# Substitutions in a helical minibinder against MraZ

The site on the bacterial transcriptional regulator MraZ posed a mixed chemical problem. A binder had to cover exposed hydrophobic side chains on helices and strands while accommodating the charges and backbone polar groups among them.

Target sequence: MFFGEYEHNIDDKGRVIMPAKFREDLGMVFYVTKGLNNCLFVYPKEAWEKRIEELGRLGDNQEQVRRFKRIFFSNASQNVLDKQGRVVITPKLRQEASLTKEIVFIGVNDHIEIWDAKNWEEYINMDDETYETLASYLDNPQL

Starting 65-residue minibinder: SSAEKLMAAMRRINELYLQKLEELMAELIAEGYDEDSDEFWDIVRGKMQEFWEAQIEELIEELEQ

The two are predicted to dock like this:
Amino acid sequence: MFFGEYEHNIDDKGRVIMPAKFREDLGMVFYVTKGLNNCLFVYPKEAWEKRIEELGRLGDNQEQVRRFKRIFFSNASQNVLDKQGRVVITPKLRQEASLTKEIVFIGVNDHIEIWDAKNWEEYINMDDETYETLASYLDNPQL
Amino acid sequence: SSAEKLMAAMRRINELYLQKLEELMAELIAEGYDEDSDEFWDIVRGKMQEFWEAQIEELIEELEQ
Repeated sequence: MFFGEYEHNIDDKGRVIMPAKFREDLGMVFYVTKGLNNCLFVYPKEAWEKRIEELGRLGDNQEQVRRFKRIFFSNASQNVLDKQGRVVITPKLRQEASLTKEIVFIGVNDHIEIWDAKNWEEYINMDDETYETLASYLDNPQL
Repeated sequence: SSAEKLMAAMRRINELYLQKLEELMAELIAEGYDEDSDEFWDIVRGKMQEFWEAQIEELIEELEQ
């Protein structure tokens, strides 16, 4: 399980330290994909397999679903931590998330999110939604 | 089902990835590379990315069937 917020710097080769708190549950081999809102999602093996299963349950007869799967898989990378606990984010994925030098790792229970630090700050401070407003949507009985 | 086929393909890719990773690291160590070095991990990541991309390209082609 992943919780908390950790800020790190990415270097010119796309190397960044994986927060030490995340390494045990993440494992040595993990998956990085394009996320939502110009971020990246990072999955340990089990969470990755669940996402693949969920994608496989979507109807293959819809072009929009097949197109989404192609984008999702073509942006995915399998990664390893080196002995110093670093990950390399590919140039393609850095571009997809608009990453600059300062990035933020966010624990979101079953996966990790990687954000550009400025984009994360703007995201959590959106003027049209407050924390209380967002919390009110949780009373919706939708699964 | 489609979901079962996708899952089987992905588990097979992951198993092959782990096997190739172990073999590659062992080969580099036997050649005298230092697993604490950036050079070692640059090679590992580069070759494993090539392997991953080839496997994913095949998977995407199967999805077009």

Every gain, loss and unchanged result below was a computational estimate, as was every structure, and none was measured. Each candidate was compared with the parent sequence, the best design up to that point.

## W41N

Trp41, in the binder's second helix, lay against target Met28, Val80, Asp82 and Lys83. Replacing it with asparagine was predicted to be harmful. Asn41 reached only Asp82, and binder Arg45 lost its salt bridge to that residue. The small amide probably could not cover the surface spanned by the indole.

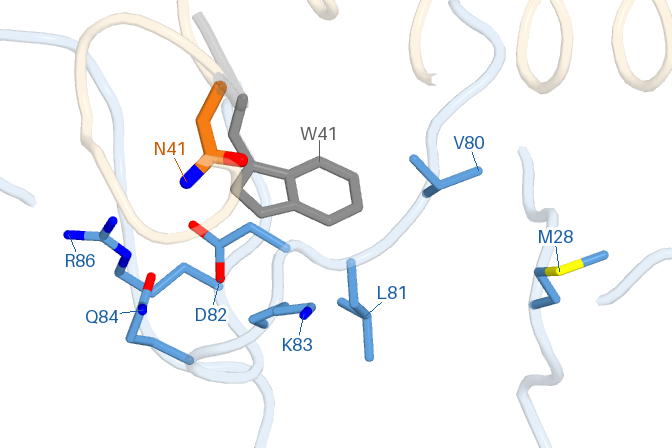
W41N, with the old side chain gray, the new one orange and target residues, including Met28, Val80, Asp82 and Lys83, blue. Throughout, dashed lines are the polar contacts of just the one model drawn; the discussion ignores those that don't recur across predictions.

## L6V

In the first helix, binder Leu6 touched target Ile52 and Phe73. Predicted affinity fell with valine. Val6 kept only the Phe73 contact, suggesting that it was too short to bridge the two hydrophobic side chains.

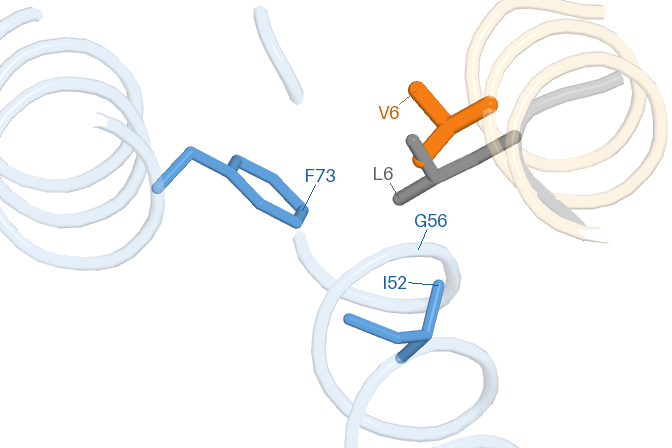
L6V beside target Ile52, Gly56 and Phe73.

## I60S

Ile60, late in the binder's second helix, rested on target Arg70, Phe73 and Ser74. The serine candidate underperformed in silico. Ser60 made no lasting contact with MraZ, and binder Met10 lost touch with Phe73, so thinner hydrophobic cover around that ring was the likely cost.

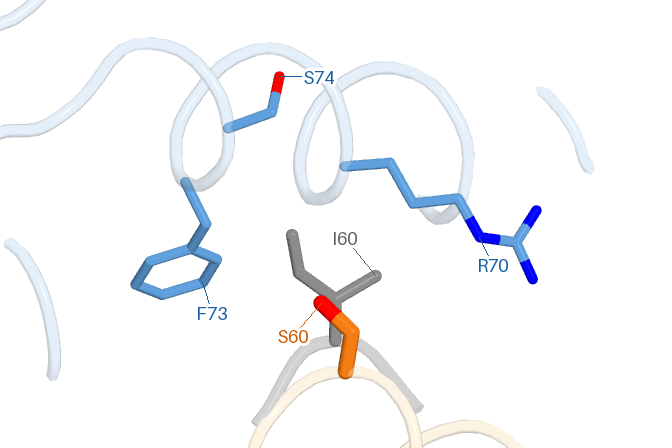
I60S with target Arg70, Phe73 and Ser74.

## D38Y

Binder Asp38, early in the second helix, formed salt bridges with target Arg15 and Arg86. Tyrosine came out behind in the prediction. It lay against both arginines and hydrogen-bonded to Arg86. The ion pairs were gone, but the penalty may instead have come from fitting a bulky ring there.

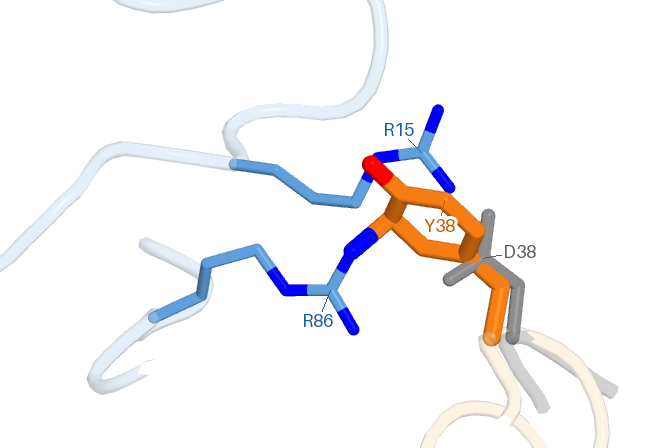
D38Y near target Arg15 and Arg86.

## E64N

Near the binder's C-terminus, Glu64 leaned on target Arg70 and formed a salt bridge with it. Asparagine was predicted to be harmless but offered no gain, and it was not kept. Asn64 hydrogen-bonded to Arg70, which may have compensated for the lost charge pair.

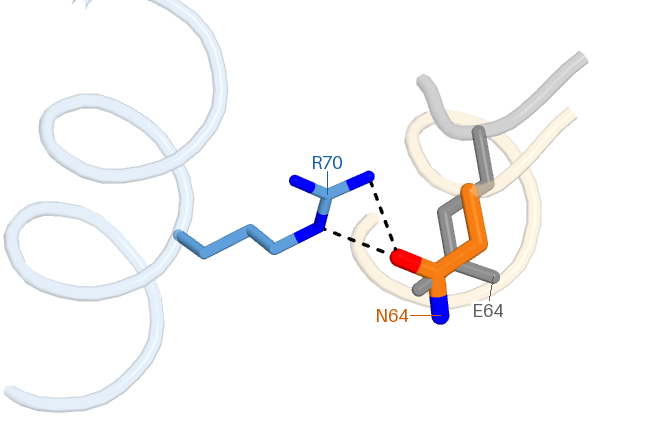
E64N next to target Arg70.

## M7L

Met7, in the binder's first helix, contacted Glu49, Ile52 and Glu53 on a target helix. With leucine, predicted affinity rose, and this candidate became the parent sequence. Leu7 touched only the two glutamates, while binder Arg11 settled against Glu49 and binder Ser2 moved its hydrogen bond from target Asp60 to the Gly56 backbone. These contacts did not clearly explain the gain.

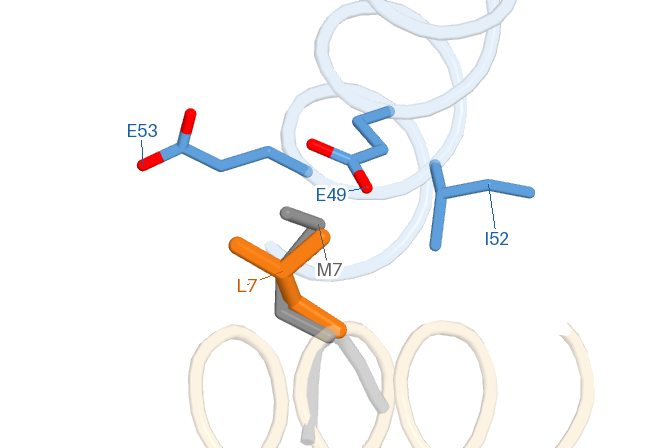
M7L alongside target Glu49, Ile52 and Glu53.

## I56H

Binder Ile56, in the second helix, sat against target Phe73. Histidine here was expected to reduce affinity. It hydrogen-bonded to the Phe73 backbone and touched target Ser74, but binder positions 10, 56 and 59 all stopped packing against Phe73. The polar bond apparently did not repay the disruption of this hydrophobic cluster.

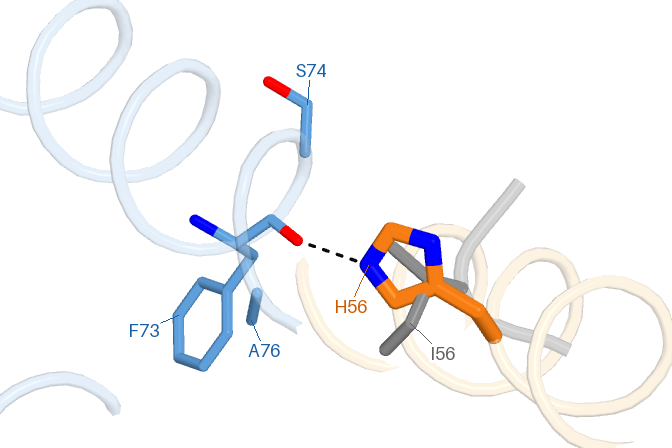
I56H with target Phe73, Ser74 and Ala76.

## R11N

Arg11, in the binder's first helix, lay along target Glu49 and paired with its charge. The asparagine candidate came out behind in the prediction. Asn11 only grazed Glu49, probably lacking both the reach and the positive charge to engage it.

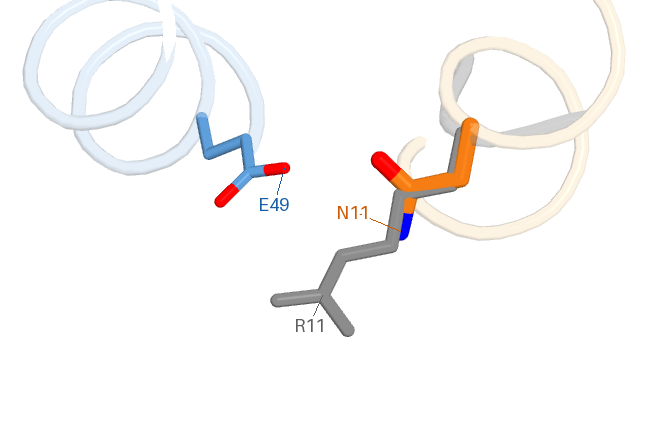
R11N beside target Glu49.

## N14H

Binder Asn14, in the first helix, touched target Tyr31 and hydrogen-bonded to it. Histidine outperformed it in silico and was carried forward with M7L. His14 kept the Tyr31 interactions, added a hydrogen bond to target Gln78 and reached target Val29 and Lys45. Its flat ring probably filled this spot better than the small amide.

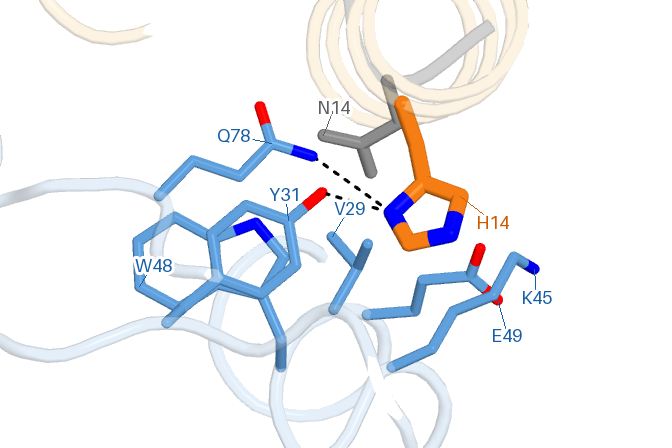
N14H among target Val29, Tyr31, Lys45 and Gln78.

## W52T

From the second helix, binder Trp52 covered target Tyr31, Ala76, Ser77 and Gln78 and hydrogen-bonded to the Ala76 backbone. Threonine was predicted to be harmful. Thr52 offered just a hydrogen bond to Gln78, while binder His14 lost its own bond to that residue. Removing the broad indole surface was the likely cause.

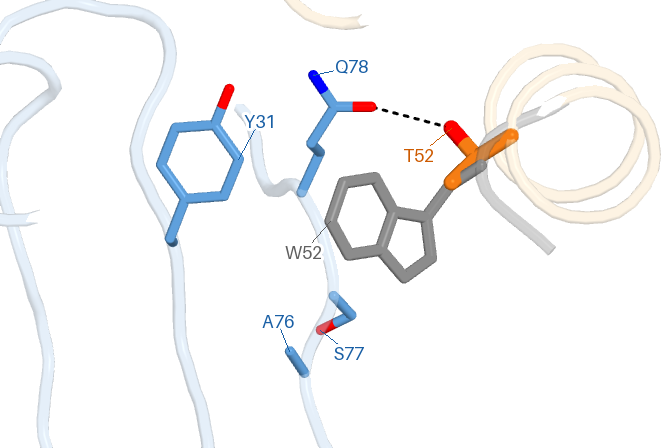
W52T with target Tyr31, Ala76, Ser77 and Gln78.

## L6Q

Glutamine replaced binder Leu6, which bridged target Ile52 and Phe73. Predicted affinity fell. Gln6 merely brushed target Ile52 and Gly56 and no longer met Phe73. Together with the valine result, this suggested that the position needed both length and nonpolar character.

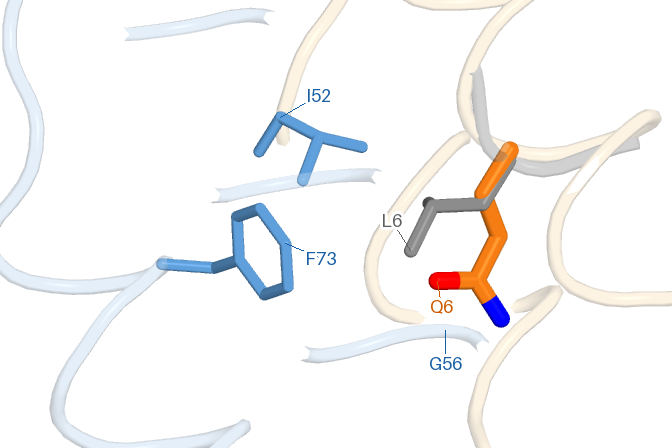
L6Q near target Ile52, Gly56 and Phe73.

## D38I

Binder Asp38, still paired with target Arg15 and Arg86, was changed to isoleucine. The candidate came out about level in the prediction, and the parent sequence stayed. Ile38 hardly reached either arginine. The salt bridges therefore seemed dispensable, pointing to size or shape as tyrosine's problem, although the two candidates had different parent sequences.

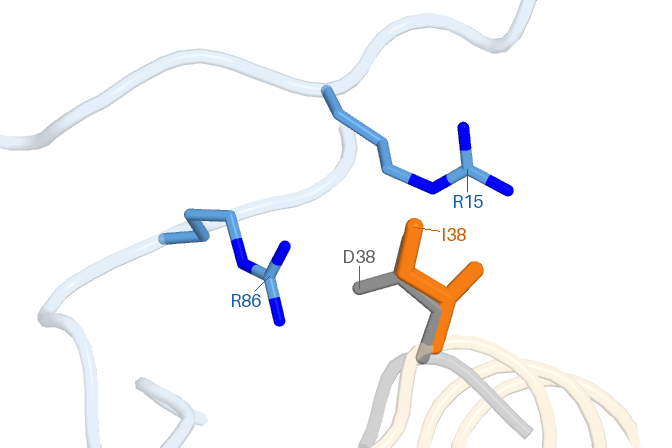
D38I beside target Arg15 and Arg86.

## H14F

Binder His14 contacted target Val29, Tyr31 and Lys45, with hydrogen bonds to Tyr31 and Gln78. Phenylalanine left predicted affinity essentially unchanged and was not adopted. Phe14 preserved the packing without the hydrogen bonds, implying that an aromatic ring mattered more here than polar atoms.

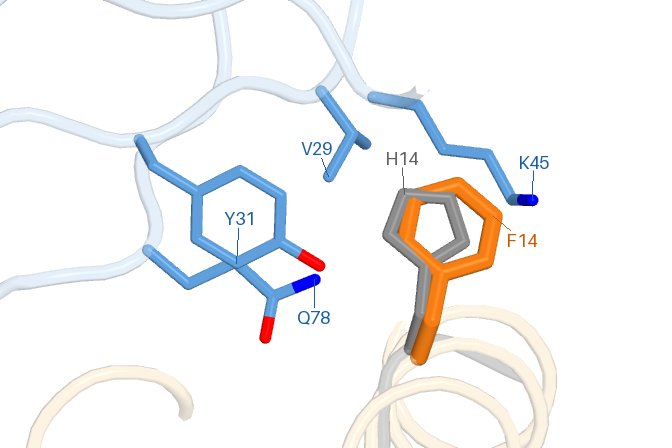
H14F among target Val29, Tyr31, Lys45 and Gln78.

## W41I

Isoleucine took the place of binder Trp41, which spanned target Met28, Val80, Asp82 and Lys83. Predicted affinity fell sharply. Ile41 touched only Asp82, binder Met25 parted from target Met28, and binder Arg45 lost its salt bridge. As with asparagine, the indole's breadth was probably missed, and hydrophobicity alone did not replace it.

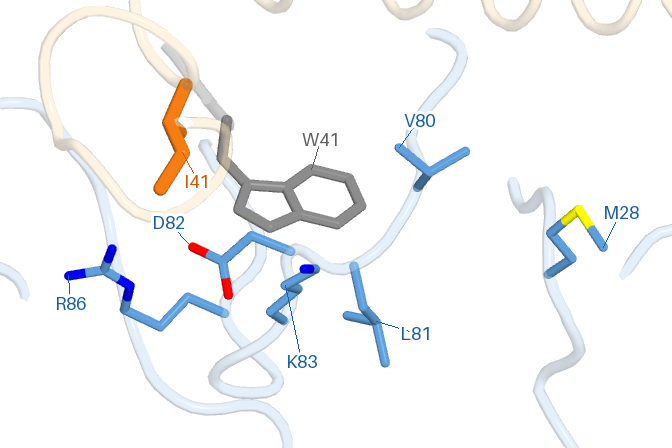
W41I with target Met28, Val80, Asp82 and Lys83.

## R45Q

Binder Arg45, in the second helix, touched target Asp82 and Val88, forming a salt bridge with Asp82 and a hydrogen bond to the Arg86 backbone. Glutamine was predicted to be helpful and entered the parent sequence. Gln45 gave up Asp82, kept the other contacts and added a hydrogen bond to the backbone of target Val80. An amide can both donate and accept hydrogen bonds, which may have suited these strands. Binder Leu21 also met Val80, and binder Asp42 paired with target Lys13 and Arg15, so neighbors may have contributed.

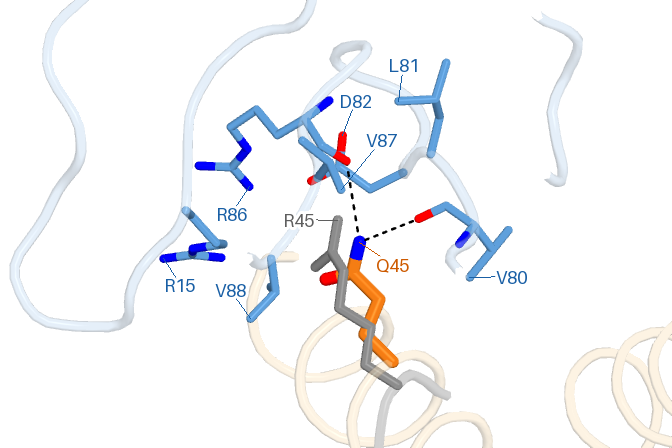
R45Q near target Val80, Asp82, Arg86 and Val88.

## H14M

In the new parent sequence, binder His14 hydrogen-bonded to target Tyr31 and Gln78 and rested on Tyr31 and Lys45. Methionine underperformed in silico. It touched target Val29, Tyr31 and Lys45, as phenylalanine had, while binder Trp41 lost contact with target Met28. A flexible chain was probably a poorer fit than a rigid ring.

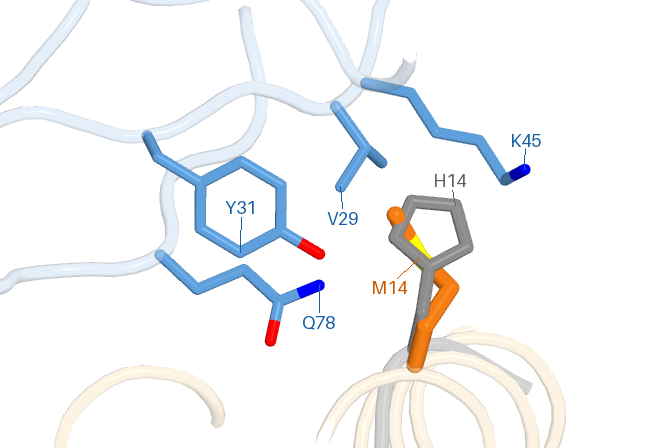
H14M among target Val29, Tyr31, Lys45 and Gln78.

## M7L/N14H/R45Q

The best design overall carried M7L/N14H/R45Q. It came out far ahead of the start in the prediction, with a confidently modelled interface.

Final sequence: SSAEKLLAAMRRIHELYLQKLEELMAELIAEGYDEDSDEFWDIVQGKMQEFWEAQIEELIEELEQ

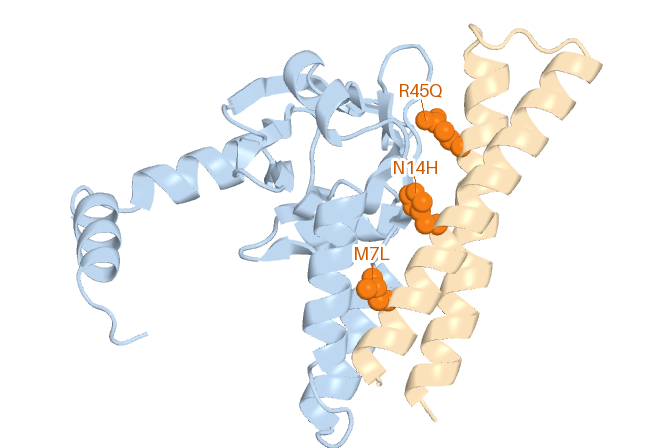
The final complex, with MraZ pale blue, the binder pale orange and the M7L/N14H/R45Q side chains as orange spheres.

## What MraZ asked of a binder

Against the target's helices, the predictions favored sizeable aliphatic side chains. Binder Leu6, Ile56 and Ile60 surrounded target Phe73, and leucine was preferred to methionine at binder position 7. The long, positive binder Arg11 suited target Glu49.

Along the strands and loops, the predictions favored tryptophan at binder positions 41 and 52, an aromatic ring (histidine or phenylalanine) at 14, and glutamine at 45 to hydrogen-bond with the target's backbone. The binder's negative charges at 38 and 64 appeared replaceable.

The predictions argued against shrinking either tryptophan, shortening binder Leu6, or putting polar residues at binder positions 6, 56 and 60. They also disfavored asparagine at 11, methionine at 14 and tyrosine at 38. At 52 and 56, a new hydrogen bond did not appear to make up for lost packing.